Target, a DUF7831 domain-containing protein from Bacteria: MALDTSRVPLRVRRQTWITRDDLKANRDVIYVYGDNVKREGRRGLAREMRGERNAHAISVSWGPFDPFLLETLEEAKQEIDRDLAALAARDAPFVIWPMAGIVPEFLTMPDELYRHLTLRARALLNVKDPV
Starting design, an antibody Fv given as heavy chain and light chain: VH: EVKLEESGGGLVQPGGSMKLSCAASGFEINKIDVDWVRQSPEKGLEWVAEIYNIDLKIAIHYAESVKGRFTVSRDDSKSSVYLQMNSLRAEDTGIYYCSGNSGEYWGQGTLVTVSA VL: QVVLTQSPGIMSASPGEKVTITCSASSSIDDVYWFQQKPGTSPKLWIYSTSSLFSGVPARFRGSGSGTSYSLTISRMEAEDAATYYCQQDDSYPLTFGGGTKLEIK

A model of the two together, with the target as the first chain:
Amino acid sequence: MALDTSRVPLRVRRQTWITRDDLKANRDVIYVYGDNVKREGRRGLAREMRGERNAHAISVSWGPFDPFLLETLEEAKQEIDRDLAALAARDAPFVIWPMAGIVPEFLTMPDELYRHLTLRARALLNVKDPV
Amino acid sequence: EVKLEESGGGLVQPGGSMKLSCAASGFEINKIDVDWVRQSPEKGLEWVAEIYNIDLKIAIHYAESVKGRFTVSRDDSKSSVYLQMNSLRAEDTGIYYCSGNSGEYWGQGTLVTVSA
Amino acid sequence: QVVLTQSPGIMSASPGEKVTITCSASSSIDDVYWFQQKPGTSPKLWIYSTSSLFSGVPARFRGSGSGTSYSLTISRMEAEDAATYYCQQDDSYPLTFGGGTKLEIK
């Protein structure tokens, strides 16, 4: 896999209490949040962010009531990788990462997925404590 | 197994106060959204209030009909959410449910009767 | 606030009949939830995000709709489907429920 060295790496900033008005006021930056693969429901930061053109979801569950499980671990990794790669390819001066991380308090993932997401987000975006 | 259980309902006179509890077992209450929903023959299901965590903060919302009279609180060490009801009115009569995780979990309800 | 109007208020259906319950919103919303409630019990989540069946819900149930018009359909009525069905929106505060549809078996 060849890296595109002509791209400026995204810079990461942290923020608490992200609102839809923040996204509307700051269209030139990207806000990151955890979401389900189906992009359904209105829990967590998705209620403030989904639908805005400068919002970027990283998959952390299959559906609003369907957590990632060990039985589908490799498929879940592929969804996470796809979303992180798409984020890393976007053109913005920086991204806003939630202070609490992108896995909402109402969800858990298998430990391997926390580790996978952490390592991949650090490698692609240099994000500390992404979850 | 996740369970929610309401308690604290009963008979109260108009203008009185009452505190309901919603106790969770099998998970931590601060990790889900919790809604108070009441049910009466006249109004059916009626949303009352919601408490949830978002990005290390606590958000609380109330129905207009109870704002200023009802207060939601949460005690994480007891895995419980509370509904303090003040200045009770006859129209507050009903079965009060706590509902968790966007309606995935419901308690069995506790009856509140406001009558002289 | 968004008012949800369910129709009909009460209906009966014979085993095997197709049943359709409607939920109309006073303004456009993104999704509805459906709850089933049997006498003496708490509501149960039945359909979420308009069309997604919650775990354990029989495949004969279907949710559909968009904007201001939503429906719950049972392709072939069974005796165990007799219950009251409520739609709910969580698009905006205050959260609101429909008035309910009581479905009876003939």
């Amino acid at each position: 896999m060849a890296l595109d060295t002509s791209r400026v790496p995204l810079r990461v900033r942290r923020q608490t209490w992200i609102t839809r008005d923040d996204l509307k006021a700051n269209r030139d930056v990207i806000y990151v949040y955890g979401d389900n693969v189906k992009r359904e429901g209105r829990r967590g930061l998705a209620r403030e962010m989904r639908g805005e053109r400068n919002a970027h979801a990283i998959s952390v569950s299959w559906g609003p009531f369907d957590p990632f499980l060990l039985e589908t671990l490799e498929e879940a990794k592929q969804e996470i990788d796809r979303d992180l790669a798409a984020l890393a390819a976007r053109d913005a001066p920086f991204v806003i990462w939630p202070m609490a991380g992108i896995v909402p308090e109402f969800l858990t993932m298998p430990d391997e997925l926390y580790r996978h997401l952490t390592l991949r987000a650090r490698a692609l975006l240099n994000v500390k404590d992404p979850v | 197994e996740v369970k929610l259980e309401e308690s604290g309902g009963g008979l109260v006179q108009p203008g009185g106060s009452m505190k309901l509890s919603c106790a969770a077992s099998g998970f931590e209450i601060n990790k889900i959204d919790v809604d108070w929903v009441r049910q009466s023959p006249e109004k059916g299901l009626e949303w009352v209030a919601e408490i949830y965590n978002i990005d290390l903060k606590i958000a609380i919302h109330y129905a207009e009909s109870v704002k200023g009279r009802f207060t939601v609180s949460r005690d994480d060490s007891k895995s419980s959410v509370y509904l303090q009801m003040n200045s009770l009115r006859a129209e507050d009569t009903g079965i009060y449910y706590c509902s968790g995780n966007s309606g995935e979990y419901w308690g069995q309800g506790t009856l509140v009767t406001v009558s002289a | 606030q968004v008012v949800l109007t369910q129709s009909p208020g009460i209906m009966s259906a014979s085993p095997g009949e197709k049943v359709t319950i409607t939920c109309s919103a006073s303004s456009s919303i993104d999704d509805v939830y459906w709850f089933q409630q049997k006498p003496g019990t708490s509501p149960k989540l039945w359909i979420y995000s308009t069309s997604s069946l919650f775990s354990g819900v029989p495949a004969r149930f279907r949710g559909s709709g968009s904007g201001t018009s939503y429906s719950l359909t049972i392709s072939r009525m069974e005796a165990e489907d007799a219950a009251t069905y409520y739609c709910q929106q969580d698009d905006s505060y205050p959260l609101t429920f429909g008035g309910g549809t009581k479905l009876e078996i003939k």

Residues are numbered sequentially along each chain, not by an antibody numbering scheme. Every structure and every statement about binding here is inferred by computation; nothing was measured.

The target's site is mostly loops, with a basic patch (R42, R43, R47) at its center. Around it lie the greasy or aromatic residues W17, L45, P64, F65, P98, M99 and F106, and the acids E40 and E105. In the starting design, the heavy chain covers most of this surface. Its D33 and E50 form salt bridges with target R43 and R47, I54 and L56 rest on nonpolar surface, and D55 hydrogen-bonds to the backbone of W17 and A100. The light chain brings Y48 and F54 to F65, and D91 to R42.

The first mutant carries heavy-chain Y to E at position 52, heavy-chain K to R at position 57 and light-chain L to F at position 95. Together they likely make a much tighter binder than the starting design, so all three are carried forward. Heavy-chain Y52 lies against target R47 and hydrogen-bonds to it; E52 gives that up and only grazes G44. R57 stays against W17, as K57 does. Light-chain L95 has no steady contact, whereas F95 rests on R47. An acid near this basic patch may help through its charge, but the three effects cannot be separated.

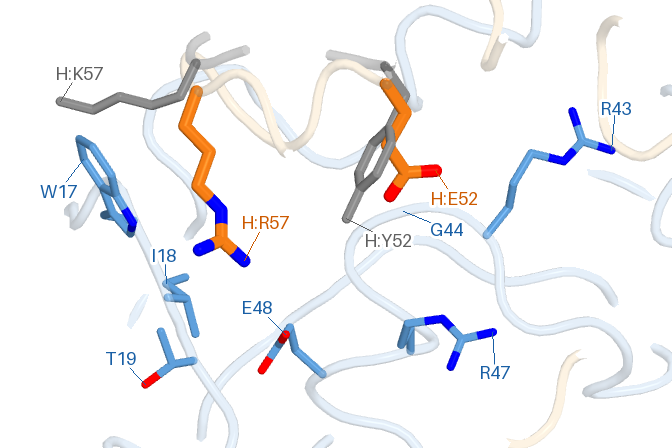
Heavy-chain Y to E at position 52 and K to R at position 57, near target W17, G44 and R47; old side chains are gray, new ones orange and target residues blue. The close-ups each come from a single predicted structure, whose polar contacts are dashed; only those that persist from model to model count as bonds in the text.

The next mutant has light-chain S to H at position 49. Binding was evaluated for this single mutation, which is predicted to hurt binding badly, and the best design so far stands. Light-chain S49 is a small residue that touches target E40 and hydrogen-bonds to it. With H49, the model no longer places the residue with any confidence, so there are no new contacts to read. Histidine is much bulkier than serine, and crowding beside E40 is a plausible cause.

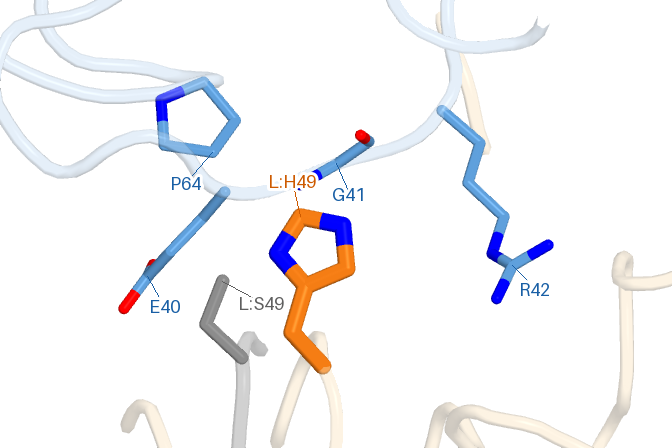
Light-chain S to H at position 49, near target E40, R42 and P64.

Three heavy-chain mutations come next: E to A at position 52, I to P at position 54 and L to M at position 56. Per the model, binding moves downward relative to the best design so far, which is kept. A52 and P54 make no steady contact with the target, so I54's hold on L45 is gone. M56 keeps A100 and reaches E105 but leaves M99. Neighboring D55 also loses hydrogen bonds to T16 and A100. The lost nonpolar contact at position 54 may contribute, though no mutation is tested alone here.

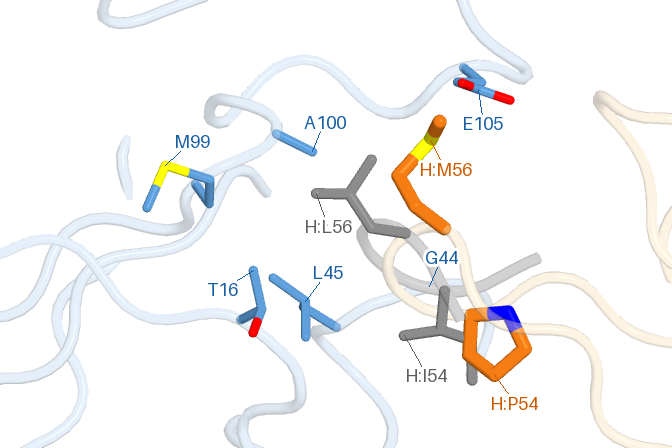
Heavy-chain I to P at position 54 and L to M at position 56, near target L45, M99, A100 and E105.

Another heavy-chain triple follows: D to Y at position 33, E to Y at position 52 and R to Y at position 57. In this model, the set appears to leave the binder worse at binding the target, and none of it is kept. Y33 trades the salt bridge with target R43 for contact with R43 and F106 and a hydrogen bond to the backbone of G44. Y57 still lies against W17, while Y52 finds no steady partner. Removing the negative charge of E52 from a basic neighborhood is one possible reason, but the three changes remain tangled.

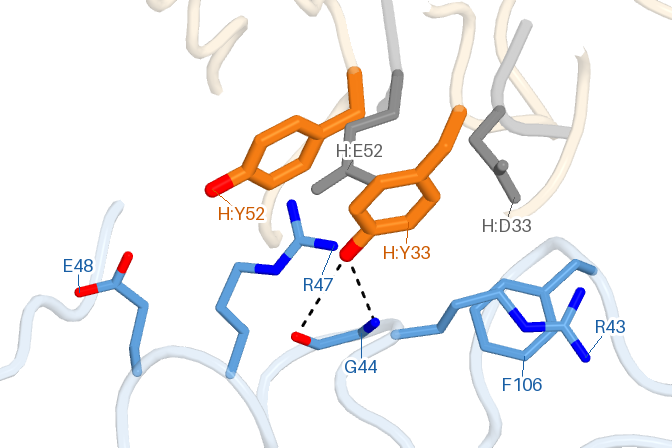
Heavy-chain D to Y at position 33 and E to Y at position 52, near target R43, G44, R47 and F106.

This mutant combines heavy-chain D to N at position 55, heavy-chain S to A at position 102 and light-chain F to Y at position 95. Within the binding region, the combination is predicted to disfavor binding to the target, and the best design so far is unchanged. N55 hydrogen-bonds to the backbone of T16 and still meets L45, but loses P98 and A100. A102 keeps its contacts with R43 and F65 without S102's hydrogen bond to R43. Light-chain Y95 adds a hydrogen bond to R47. That gain may not repay the losses, which cannot be assigned to one mutation.

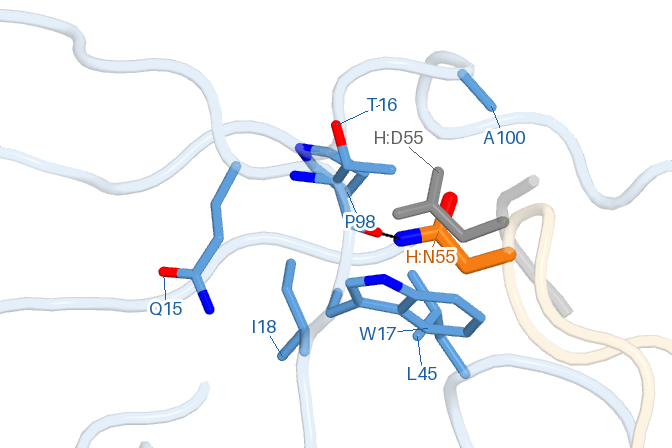
Heavy-chain D to N at position 55, near target T16, L45, P98 and A100.

Here heavy-chain R to G at position 57 joins heavy-chain S to A at position 102 and light-chain F to Y at position 95. The three likely make a looser binder than the best design so far, and they are dropped. G57 has almost no contact with target W17, where R57 rests on it. A102 keeps R43 but loses F65, and light-chain Y95 hydrogen-bonds to R47. The whole pose also shifts: heavy-chain D35 and E50 now form salt bridges with R43, while I54 leaves L45. Glycine has no side chain to cover W17, which may be part of the cause.

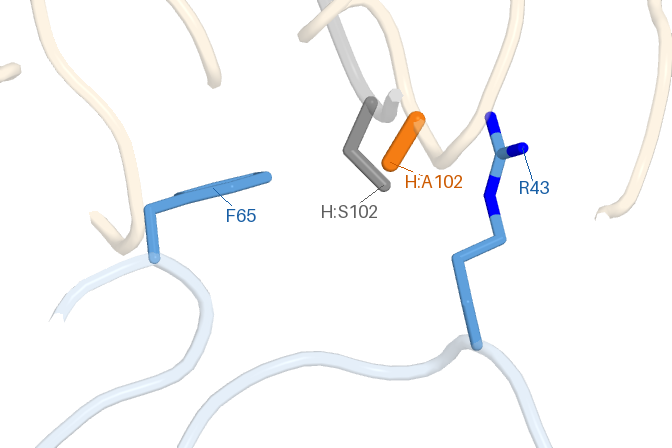
Heavy-chain S to A at position 102, near target R43 and F65.

The next mutant has light-chain D to E at position 30. Binding was evaluated for this mutation, which is predicted neither to help nor to hurt binding, so D30 stays. D30 forms a salt bridge with target R42 and lies against it; E30 makes only slight contact there. The contacts alone would suggest a loss. Both side chains carry a negative charge beside a basic residue, which may be why the prediction hardly changes.

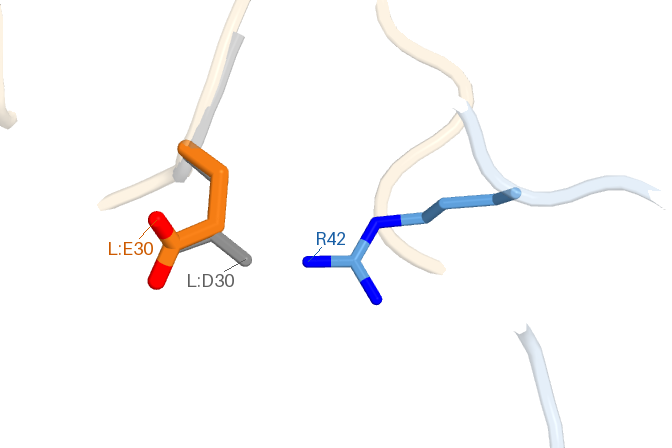
Light-chain D to E at position 30, near target R42.

This mutant carries heavy-chain N to H at position 101, heavy-chain S to T at position 102 and light-chain Y to R at position 48. Per the model, binding moves sharply downward relative to the best design so far, which is retained. Before the change, N101 and S102 hydrogen-bond to target R43, while light-chain Y48 covers P64 and F65 and hydrogen-bonds to D66. None of the three new residues is placed confidently. Replacing an aromatic ring with a charged chain over P64 and F65 is a likely contributor, but the mutant does not isolate it.

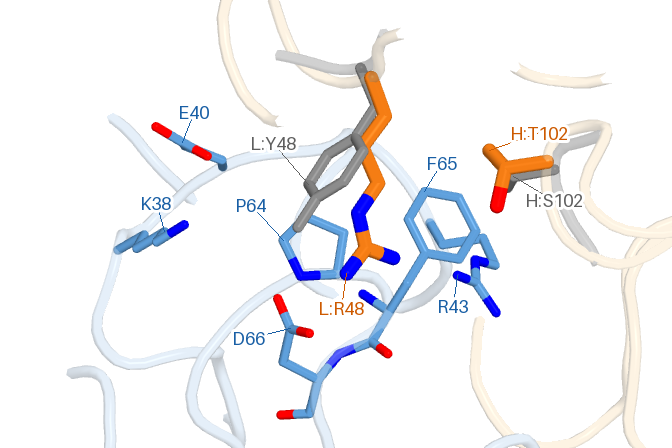
Light-chain Y to R at position 48 and heavy-chain S to T at position 102, laid onto the earlier design's pose, near target R43, P64, F65 and D66.

Next is heavy-chain D to P at position 33, alone. In this model, the mutation appears to leave the binder better at binding the target, and P33 joins the best design so far. It costs the salt bridge between D33 and target R43, though P33 still rests on R43. Elsewhere, E52 gains a hydrogen bond to the backbone of G44 and L56 reaches T16, while D55, S102 and light-chain D91 each lose a hydrogen bond. The contacts do not clearly explain the gain; E52's new bond may offset part of the loss.

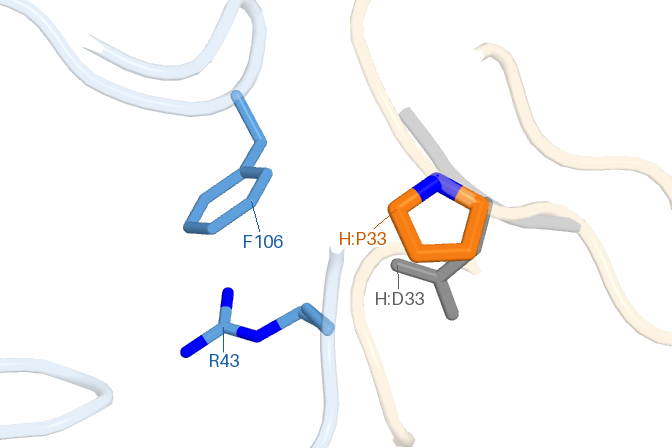
Heavy-chain D to P at position 33, near target R43 and F106.

Heavy-chain N to H at position 101 is now tried by itself. Within the binding region, this mutation is predicted to have a neutral influence on binding to the target, and N101 is kept. N101 both touches R43 and hydrogen-bonds to it. H101 loses the hydrogen bond but spreads over R43, F65 and F106, and heavy-chain E50 and E52 form salt bridges with R43. Histidine's aromatic contacts may balance the lost bond. The steep drop seen earlier with H101 is therefore hard to blame on this residue alone, although the background differs.

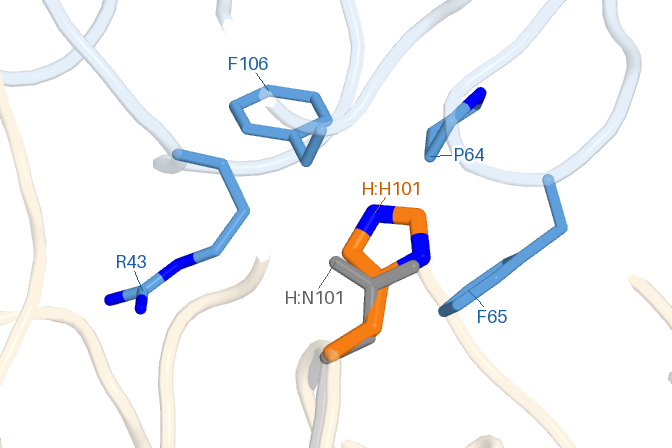
Heavy-chain N to H at position 101, near target R43, F65 and F106.

The next mutant has heavy-chain I to V at position 54, heavy-chain D to M at position 55 and light-chain Y to F at position 93. Together they likely make a much looser binder than the best design so far, which stays in place. V54 has only light contact with G44 and L45. M55 lies against L45 and P98, but D55's side-chain hydrogen bonds to T16 and the backbone of A100 disappear. Light-chain F93 remains against R47. Methionine cannot replace those polar bonds, a plausible but unisolated cause.

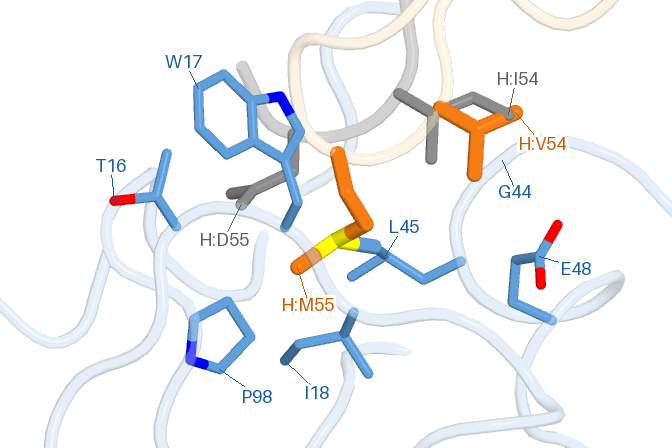
Heavy-chain I to V at position 54 and D to M at position 55, near target T16, W17, L45 and P98.

Heavy-chain N to S at position 101 follows as a single mutation. Binding was evaluated for this mutant, and the change is predicted to hurt binding badly, so N101 remains. S101 keeps the hydrogen bond to target R43 but loses the broader contact with that arginine. Serine is smaller than asparagine, and the likely inference is that the bond alone is not enough; H101, which fills the space without that bond, is predicted to be neutral.

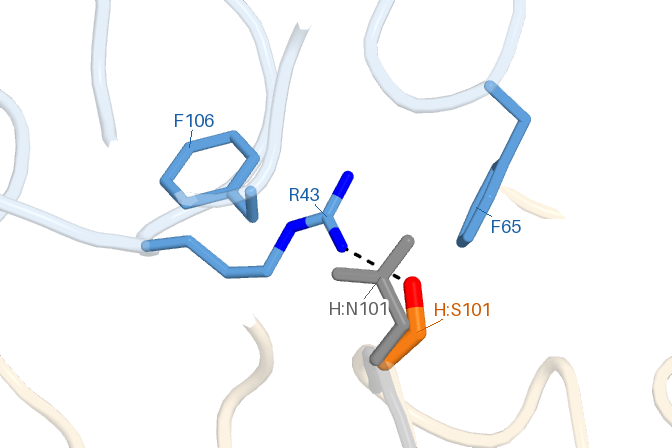
Heavy-chain N to S at position 101, near target R43, F65 and F106.

Heavy-chain I to V at position 54 is also tested alone. Per the model, binding moves neither up nor down relative to the best design so far, and I54 is retained. V54 rests on target G44 and L45 just as I54 does, and neighboring D55 gains a hydrogen bond to the backbone of M99. Valine is slightly smaller but equally nonpolar, which probably accounts for the small effect.

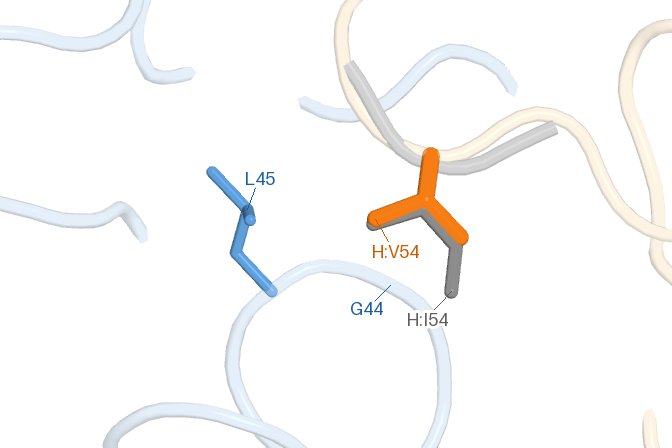
Heavy-chain I to V at position 54, near target G44 and L45.

This mutant joins heavy-chain P to T at position 33, heavy-chain S to G at position 102 and light-chain Y to N at position 48. In this model, the set appears to leave the binder much worse at binding the target, and it is discarded. The residues being replaced include P33 on R43, S102 in light contact with R43 and F65, and light-chain Y48 over P64 and F65 with a hydrogen bond to D66. None of the replacements is placed reliably. Losing the tyrosine's aromatic ring may weigh heavily, but the three are not separated.

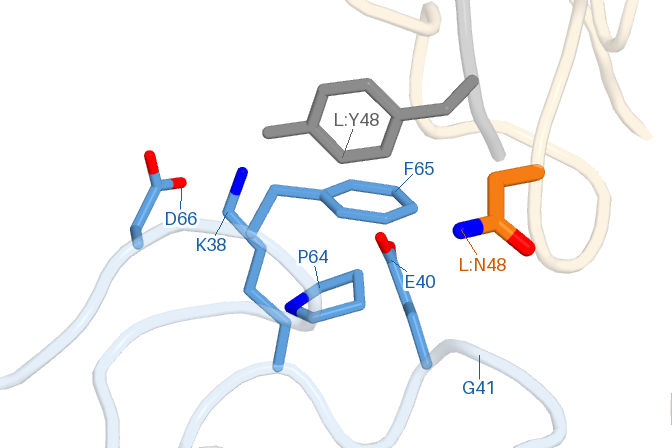
Light-chain Y to N at position 48, near target P64, F65 and D66.

Heavy-chain D to N at position 55 returns, this time alone and beside P33. Within the binding region, this mutation is predicted to favor binding to the target, and N55 is carried forward. D55 hydrogen-bonds to T16 and the backbone of A100. The side chain of N55 hydrogen-bonds to the backbone of Q15, T16, M99 and A100, and touches T16, L45 and P98. An uncharged amide can both donate and accept hydrogen bonds, which may suit this exposed backbone. The earlier, poorer result with N55 came with two other mutations and without P33.

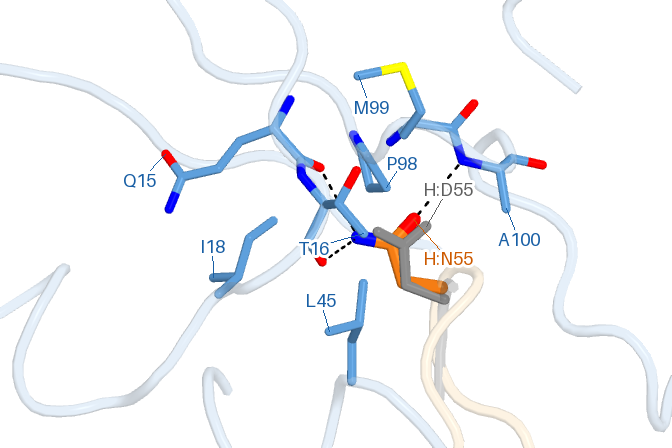
Heavy-chain D to N at position 55, near target Q15, T16, M99 and A100.

The next mutant has heavy-chain E to L at position 52. It is likely a much looser binder than the best design so far, so E52 stays. E52 hydrogen-bonds to the backbone of target G44; L52 makes no steady contact. N101 also comes away from R43, although S102 moves onto it. Leucine offers neither charge nor hydrogen bonds, a reasonable explanation at the edge of a basic patch.

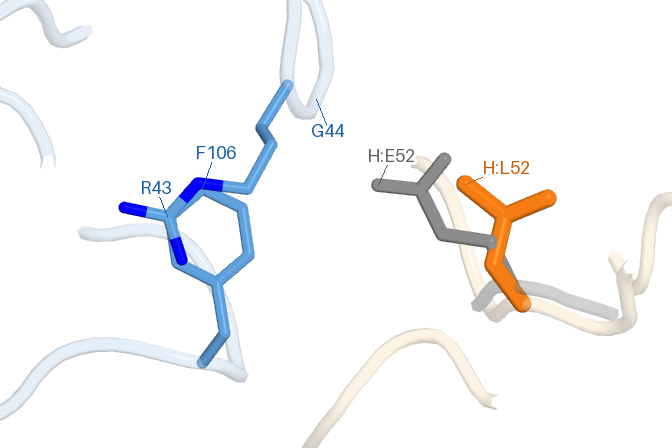
Heavy-chain E to L at position 52, near target R43 and G44.

Heavy-chain P to Y at position 33 is the next single mutation. Binding was evaluated for it, and it is predicted to hurt binding badly, leaving P33 in place. Y33 actually gains local contact, hydrogen-bonding to R43 and touching both R43 and F106. Yet K31 loses its backbone pairing with F106, and N101 loses R43 altogether. The bulk of tyrosine may disturb these neighbors.

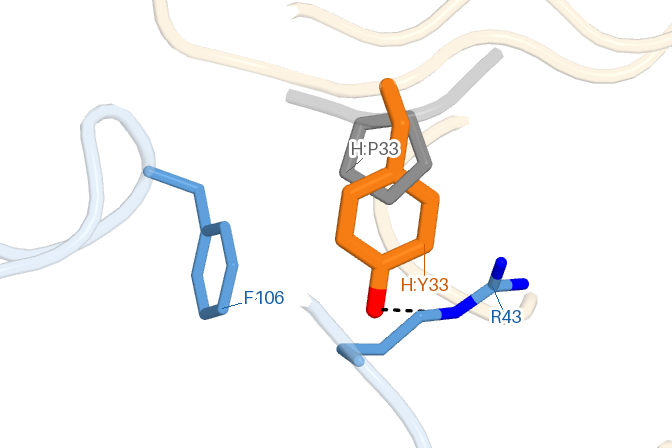
Heavy-chain P to Y at position 33, near target R43 and F106.

The best design overall is the one with heavy-chain P33, E52, N55 and R57 and light-chain F95, predicted to bind far better than the starting design: VH: EVKLEESGGGLVQPGGSMKLSCAASGFEINKIPVDWVRQSPEKGLEWVAEIENINLRIAIHYAESVKGRFTVSRDDSKSSVYLQMNSLRAEDTGIYYCSGNSGEYWGQGTLVTVSA VL: QVVLTQSPGIMSASPGEKVTITCSASSSIDDVYWFQQKPGTSPKLWIYSTSSLFSGVPARFRGSGSGTSYSLTISRMEAEDAATYYCQQDDSYPFTFGGGTKLEIK

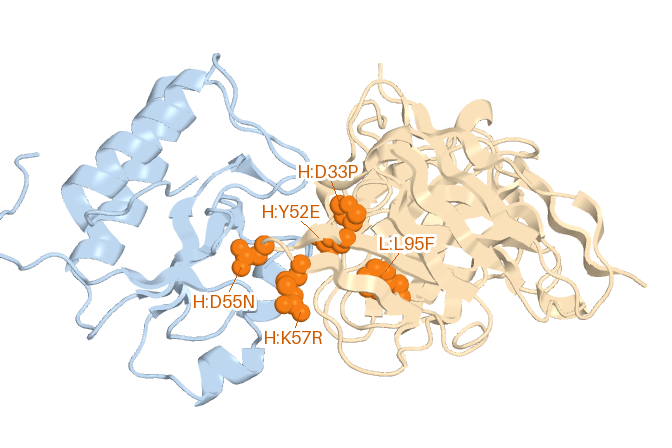
The whole final complex, with the target in pale blue, the binder in pale orange and the side chains that differ from the start as orange spheres.

For this target, the predictions favor a binder that meets the basic patch with well-placed polar and acidic groups and covers the nonpolar surface around it. At heavy-chain position 52 they favor glutamate; leucine alone is predicted to be much worse, and alanine and tyrosine appear only in weaker combinations. At position 33 they favor compact proline over aspartate, and clearly over tyrosine. Position 55 wants a side chain that hydrogen-bonds to the target's backbone, with asparagine best in the P33 background.

Position 54 needs a nonpolar, branched side chain; isoleucine and valine are predicted to be equivalent. Position 101 needs enough size to cover R43, which asparagine and histidine have and serine lacks. Arginine at position 57 and light-chain phenylalanine at position 95 belong to the best design, but their separate contributions are unknown.

On the light chain, the predictions favor keeping S49 small and an acid at position 30. Y48 is best left as an aromatic over P64 and F65, and heavy-chain S102 is best left alone, though both were changed only alongside other mutations. What to avoid is bulk at heavy-chain position 33 or light-chain position 49, and a greasy residue at heavy-chain position 52. A new local contact is no guarantee of a better prediction if neighboring contacts are lost.